The target is a PTS EIIB type-2 domain-containing protein from Bacillota.

Target sequence: MLKFVTVCGAGVGSSMMLRLYTQQILDSEQIDGTVEASDISSVSPNDYDVIITTSDFAERLRTNNNHIIRIDNMMDKEFLKSEILRVKNELGE

Starting minibinder sequence: SRIDGMMNMIGLDLIREVAREMREKEGMSDDEVADDLADFARRQVNPPPPKKAVMARILEIIAQ

Folding the sequences together gives this model.
């Protein structure tokens, strides 16, 4: 089971929107995973397999044990889907 | 309308679901939810429509 976190600094609604978009994609692609929303000041990046975030935060959150998905246009759902599928294949899930 | 097109692009059901989480998990009032979501929606288009008009439409959507 993959653990996803979304990290967005643009407000409460945008963070929840990104989490829900991500969860919808996991459900539609039948990917066994959980999605949490977090903020940059409190997130523990080592607790997650995949971090979905903006370019501003991506390198700050990178670790040896996680994958970063950069999404700067949250309305680009096809891009988000393609990145989730790429990372899933890289992780063998 | 241009605002309606904006809301349909985001998705009415998604707006309602996010609003519900904002109220339930963050304790936000309907006005606080509309204020936050109007800023999000207005960032998606250029030029942004007036914030009060976007907020009013969001309040209608979340009441349904």
């Amino acid at each position: 089971m993959l653990k996803f976190v979304t990290v967005c600094g643009a407000g409460v609604g945008s963070s929840m929107m990104l989490r829900l978009y991500t969860q919808q994609i996991l459900d539609s692609e039948q990917i066994d995973g959980t999605v949490e929303a977090s903020d940059i000041s409190s997130v523990s990046p080592n607790d997650y397999d995949v971090i979905i975030t903006t370019s501003d935060f991506a390198e700050r959150l990178r670790t040896n044990n996680n994958h970063i998905i950069r999404i700067d246009n949250m309305m680009d759902k096809e891009f988000l889907k393609s990145e989730i599928l790429r990372v899933k294949n890289e992780l063998g899930e | 309308s241009r605002i309606d097109g904006m809301m349909n692009m985001i998705g009415l059901d998604l707006i309602r679901e996010v609003a519900r989480e904002m109220r339930e998990k963050e304790g936000m009032s309907d006005d606080e939810v509309a204020d936050d979501l109007a800023d999000f929606a207005r960032r998606q288009v250029n030029p942004p429509p007036p914030k009060k008009a976007v907020m009013a439409r969001i309040l209608e959507i979340i009441a349904q």

All structures and binding outcomes described here are computed predictions, and none has been measured.

## Variant 1

The starting design, the first parent, receives D36I and R43K. Binder Asp36 hydrogen-bonds to the backbone of target Val12 and Gly13, and binder Arg43 to that of target Ala10. The variant comes out far behind in the prediction, with no reliable binding pose. A carboxylate suits the exposed backbone amides at the start of a target helix, so losing Asp36 is a plausible cause.

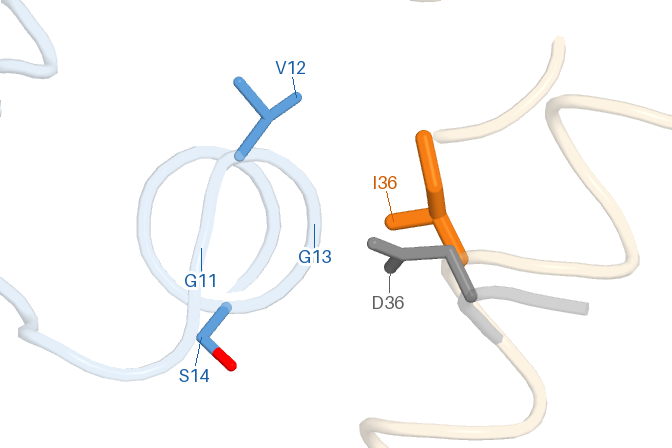
D36I beside target Val12 and Gly13, with the old side chain gray, the new one orange and target residues blue. Here and below, any dashes link polar atoms that lie close in one sampled model; some don't hold up in repeat predictions, and the text doesn't count them.

## Variant 2

I10F and F40L alter residues that both touch target Met17; Ile10 also meets target Met75, and Phe40 target Ser14 and Met74. The prediction puts the variant level with the parent, which is retained. Both replacements keep these contacts, suggesting that the flexible methionines accommodate different hydrophobic shapes.

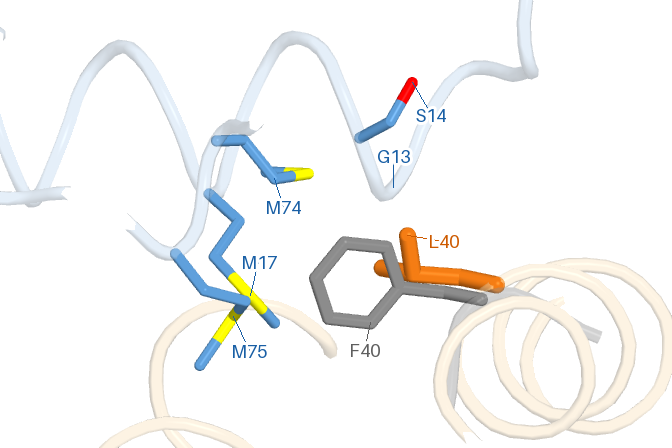
F40L among target Ser14, Met17 and Met74.

## Variant 3

L14I, E21R and R43K come together. Leu14 lies against target Met17, Leu20 and Tyr21, Glu21 forms a salt bridge with target Arg19, and Arg43 bonds to target Ala10. The variant comes out about even and is not adopted. Ile14 reaches only target Tyr21, Arg21 faces a like charge, and Lys43 just grazes target Ala10, so the lost interactions appear dispensable.

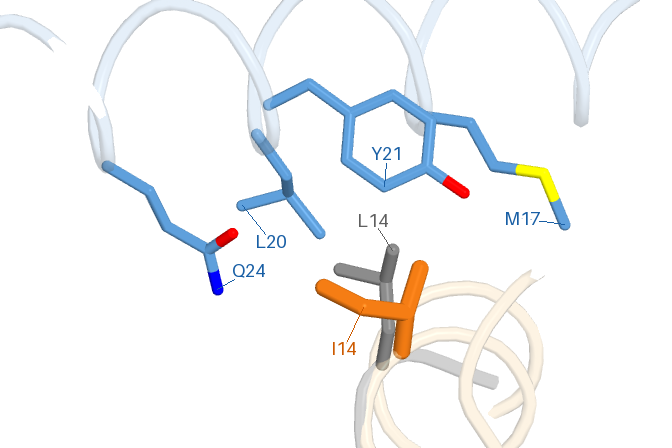
L14I near target Met17, Leu20 and Tyr21.

## Variant 4

E17Y and V18Y replace Glu17, which touches target Leu20, and Val18, which nestles against target Gly13, Met16 and Met17. This pair falls far behind, and the model cannot place the binder with confidence. A tyrosine ring may be too large for the space valine fills between the helices.

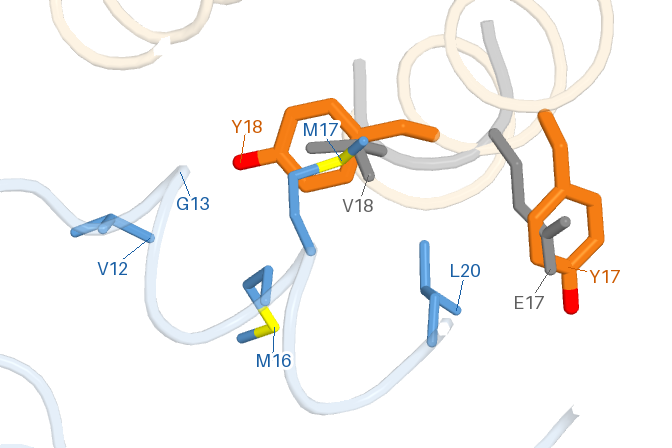
V18Y and E17Y opposite target Gly13, Met16, Met17 and Leu20.

## Variant 5

M28F, F40Y and R43W change the binder's contacts with target Val12, the methionine patch and Ala10, respectively. The variant comes out behind. All three rings maintain the packing, but Trp43 lacks arginine's backbone hydrogen bond. Since variant 3 tolerates that loss, added bulk or the Tyr40 hydroxyl is a likelier cause.

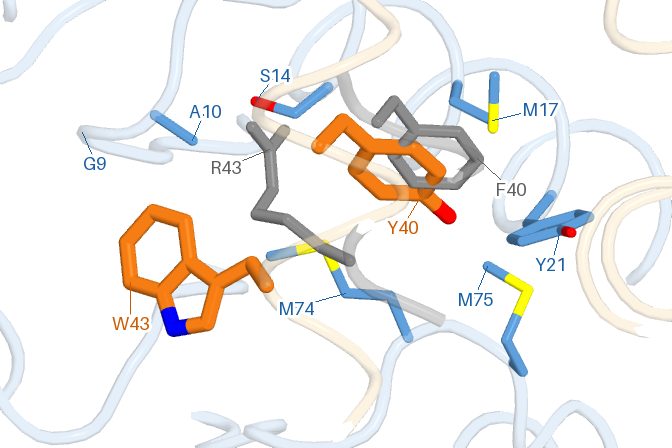
F40Y and R43W with target Ala10, Ser14, Met17 and Met74.

## Variant 6

L14R, E21S and L37I affect Leu14 on the target helix, the Glu21 salt bridge, and Leu37 against target Gly13. The prediction places the variant behind the parent. Arg14 hydrogen-bonds to target Gln24 but approaches target Lys77, Ser21 loses the salt bridge, and Ile37 loses steady contact. Repulsion and thinner packing may outweigh the new bond.

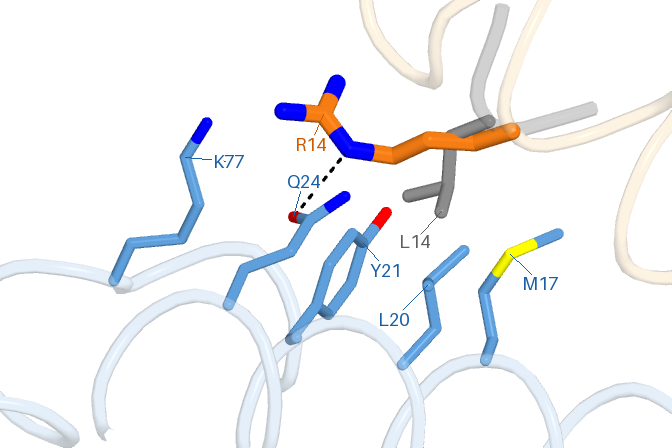
L14R near target Tyr21, Gln24 and Lys77.

## Variant 7

M9A, E17I and R43L replace residues touching target Met75, Leu20 and Ala10, respectively. The result is roughly a tie, and the parent stays. Ile17 preserves its contact, while Ala9 and Leu43 only brush their partners. The Arg43 hydrogen bond again seems optional.

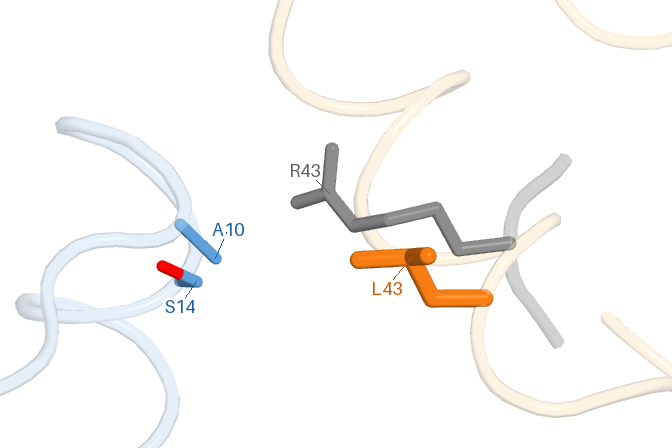
R43L beside target Ala10 and Ser14.

## Variant 8

M9Q and M22V accompany D36I. Met9 touches target Met75, Met22 covers target Val12, Gly13 and Met16, and Asp36 bonds to the start of that helix. The variant comes out far behind, without a dependable pose. It shares D36I with variant 1, which points toward Asp36, although shortening Met22 could also contribute.

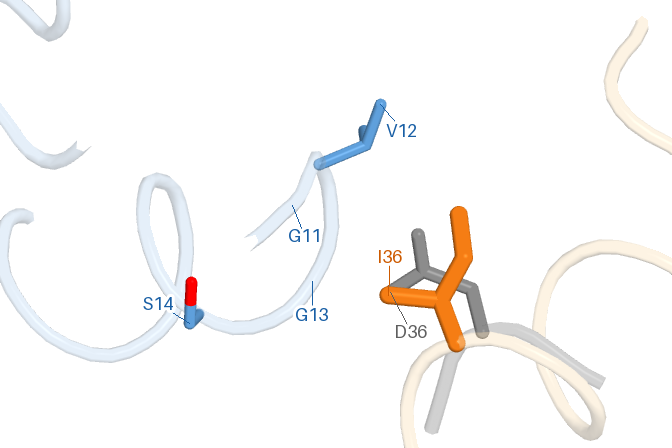
D36I by target Val12 and Gly13, with the variant laid onto the parent's pose.

## Variant 9

E21W and L37S replace Glu21, which meets target Met16, Arg19 and Leu20, and Leu37, which rests on target Gly13. In the prediction the pair lands far behind, its placement uncertain. Serine may leave a gap where leucine packs, or tryptophan may crowd the target helix.

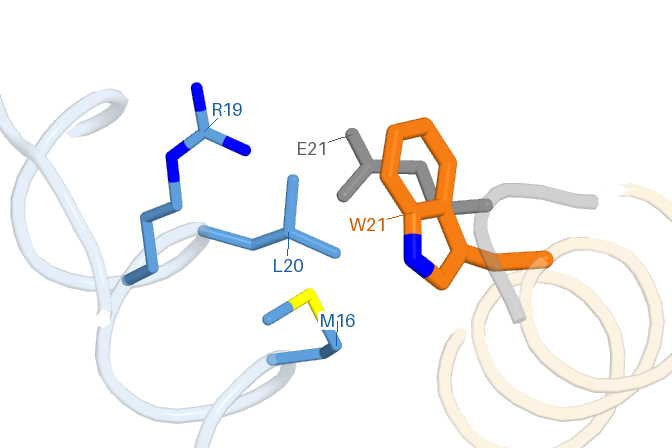
E21W opposite target Met16, Arg19 and Leu20.

## Variant 10

V18I and F40V change two residues that share contact with target Met17. The variant comes out behind. Ile18 trades target Gly13 and Met16 for Leu20, Val40 no longer reaches target Met74, and binder Leu14 loses target Met17. Leucine at position 40 keeps its reach in variant 2, so valine may simply be too short.

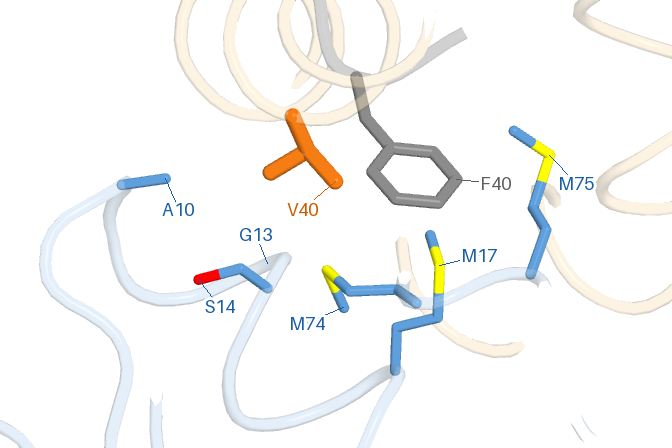
F40V among target Ser14, Met17 and Met74.

## Variant 11

E21K reverses the charge facing target Arg19, and F40E replaces the ring lying on target Met17 and Met74. The parent stays ahead, and the variant has no trustworthy pose. Variant 3 tolerates a positive residue at 21, so burying a carboxylate among methionines is the likelier problem.

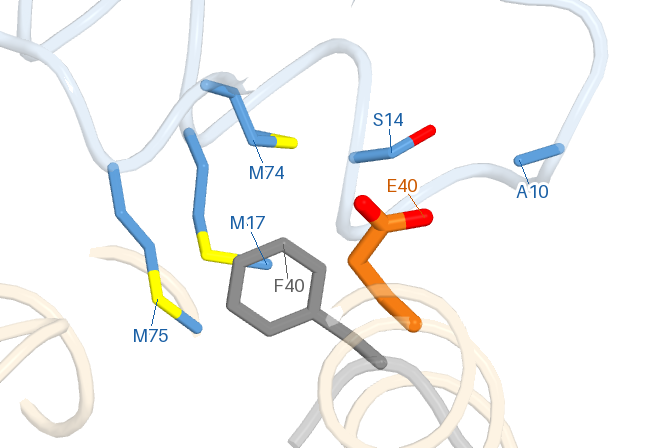
F40E near target Met17, Met74 and Met75.

## Variant 12

E17F, L37T and Q44I alter contacts with target Leu20, Gly13 and Met75, respectively. The combination finishes far behind. With no credible pose, contacts cannot explain the result, though this is another setback involving binder Leu37.

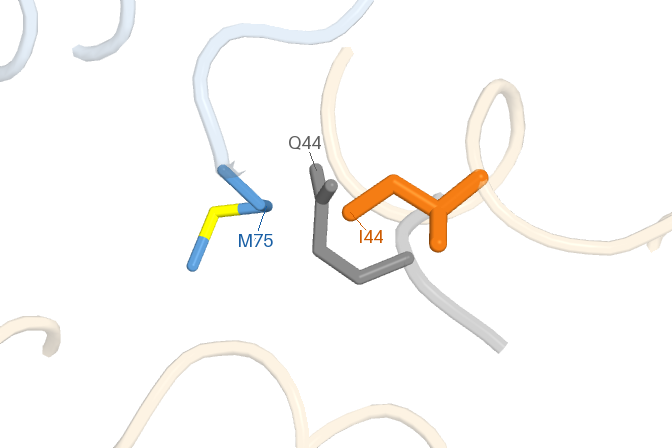
Q44I beside target Met75.

## Variant 13

E21L and E26H replace glutamates touching target Met16, while D36N neutralizes the aspartate bonded to the target backbone. The variant comes out behind, with its pose unresolved. Asparagine resembles aspartate in shape but accepts hydrogen bonds less strongly, so the charge itself may matter; the accompanying mutations leave this unproven.

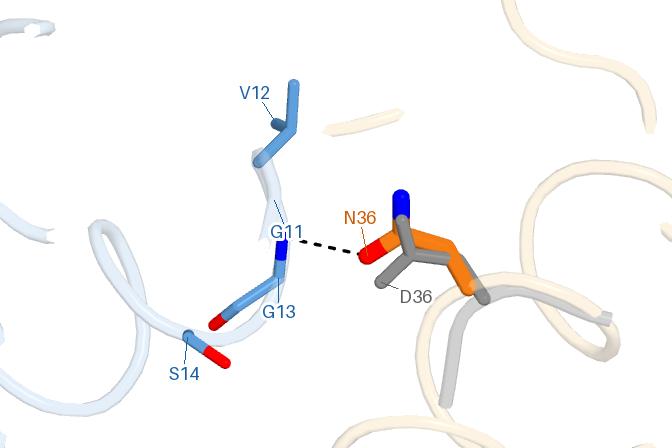
D36N next to target Val12 and Gly13.

## Variant 14

K25Y and E26L replace Lys25, near the like-charged target Arg19, and Glu26, on target Met16. The prediction leaves this variant behind and gives no firm placement. Any relief of repulsion is apparently insufficient, and the cause remains unclear.

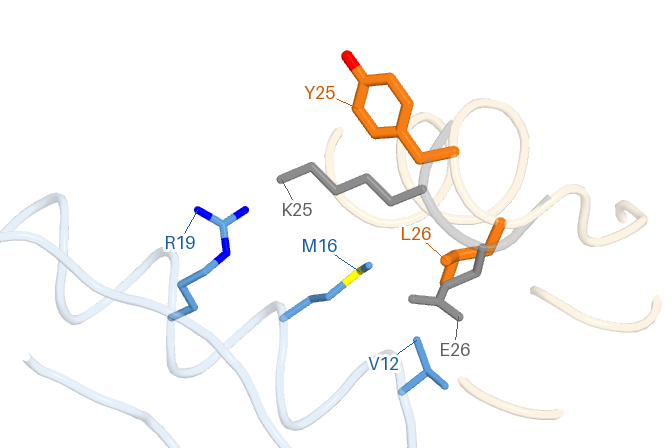
E26L and K25Y near target Val12, Met16 and Arg19.

## Variant 15

V18M, F40Y and R43V change two residues on target Met17 and the arginine bonded to target Ala10. The variant comes out far behind and lacks a convincing pose. Each enlargement of Val18 so far accompanies a setback, as does each F40Y, suggesting limited room at one or both sites.

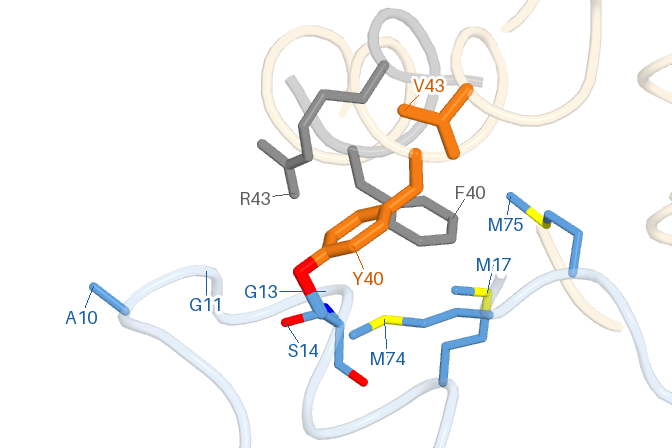
F40Y and R43V with target Ala10, Ser14, Met17 and Met74.

## Variant 16

K25F removes the charge near target Arg19, and D36L removes the carboxylate bonded to target Val12 and Gly13. The pair ends far behind in the prediction, with no reliable complex. Leucine's side chain, like isoleucine's, cannot accept hydrogen bonds, reinforcing the inference that Asp36 anchors the binder.

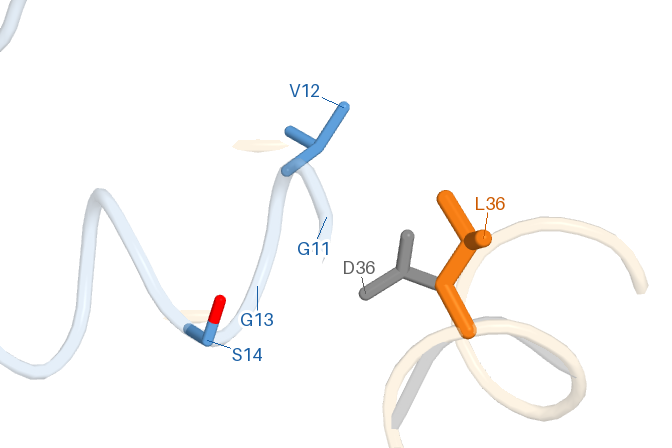
D36L by target Val12 and Gly13, with the variant superimposed on the parent's pose.

## Variant 17

L14P replaces the leucine on target Met17, Leu20 and Tyr21, and V45I enlarges a residue without steady target contact. The variant comes out far ahead in the prediction and becomes the parent, carrying both mutations forward.

Pro14 retains target Leu20 and Tyr21, while Ile45 still makes no steady contact. Binder Arg43 gains a hydrogen bond to target Ser14, Ile10 loses target Met75, and Lys25 no longer sits near target Arg19. Proline is often tolerated near a helix's start and may adjust how the binder's second helix sits, while Ile45 may improve internal packing. Neither mutation is tested alone.

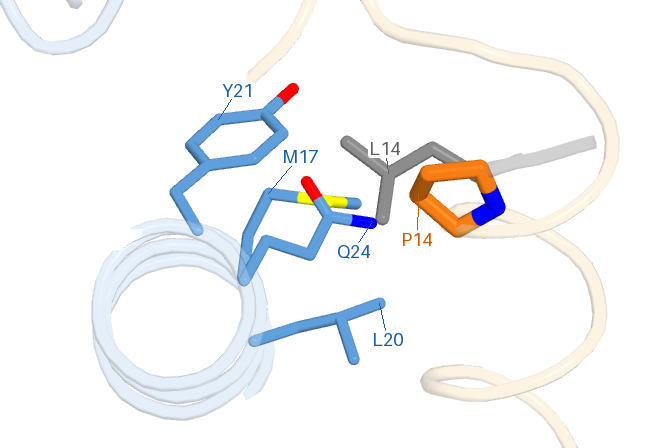
L14P opposite target Met17, Leu20 and Tyr21.

## Variant 18

G5S and N8R alter residues in the binder's first helix that have no steady target contact. The variant comes out level with the new parent and is set aside. Neither replacement engages the target, and binder Ile10 takes over from binder Phe40 in touching target Met75, apparently an even trade.

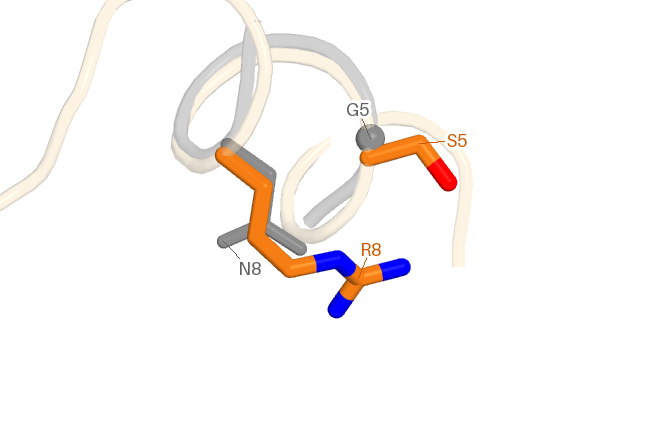
G5S and N8R, with no target residue close enough to draw.

## Variant 19

E26K reverses the charge of a residue that touches target Val12 in the current parent; P48T and P49V replace loop prolines without steady target contact. The prediction puts this variant far ahead, and all three mutations are kept.

Lys26 lies across target Val12 and Met16, while Thr48 and Val49 stay off the interface. Binder Gln44 gains a hydrogen bond to the backbone of target Asp72, and binder Ile10 and Asp36 regain packing on target Met75 and Val12, respectively. In exchange, Glu21 loses target Met16, Phe40 loses target Met74, and Arg43 loses its bond to target Ser14. Lysine's long hydrocarbon stem may suit this nonpolar patch, or the altered loop may reseat the binder's third helix; their contributions cannot be separated.

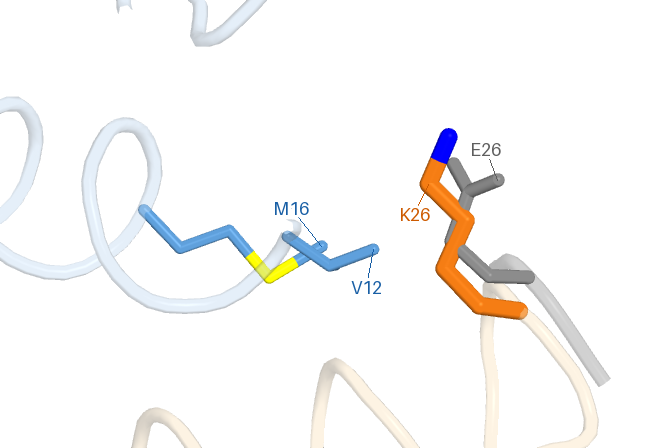
E26K beside target Val12 and Met16.

## The resulting design

Variant 19 is the best overall and comes out far ahead of the starting design, with a confidently predicted interface. It carries L14P, E26K, V45I, P48T and P49V.

Final sequence: SRIDGMMNMIGLDPIREVAREMREKKGMSDDEVADDLADFARRQINPTVPKKAVMARILEIIAQ

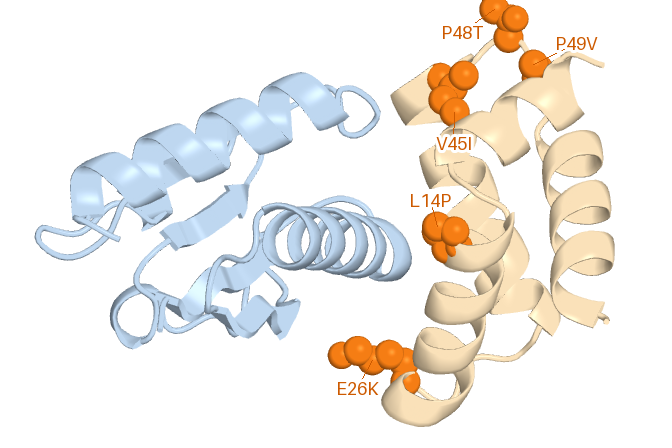
The final complex, with the target pale blue, the binder pale orange and side chains that differ from the start as orange spheres.

## What this target wants

Because mutations always come in groups, preferences at single positions are inferences. The predictions most consistently favor aspartate at binder position 36, hydrogen-bonded to the backbone of target Val12 and Gly13. Around it they favor closely fitted hydrophobic side chains: a small valine at 18 against target Met16 and Met17, and phenylalanine or leucine at 40 against target Ser14 and Met17. Leucine at 37 is also favored, perhaps for the binder's own fold, since it makes no steady target contact in the final model.

In that model, binder Met22, Lys26 and Met28 surround target Val12; binder Met9, Ile10 and Ile45 cover target Met75; and binder Gln44 bonds to the backbone of target Asp72 and Met74. The large predicted gains come from Pro14 with Ile45, and from Lys26 with Thr48 and Val49, so residues that may position the helices deserve attention too. The Glu21 salt bridge and Arg43 hydrogen bond appear negotiable.

The predictions disfavor designs that neutralize binder position 36, especially with a hydrophobic residue, enlarge position 18, replace Leu37, or put a short, hydroxyl-bearing or acidic side chain at 40.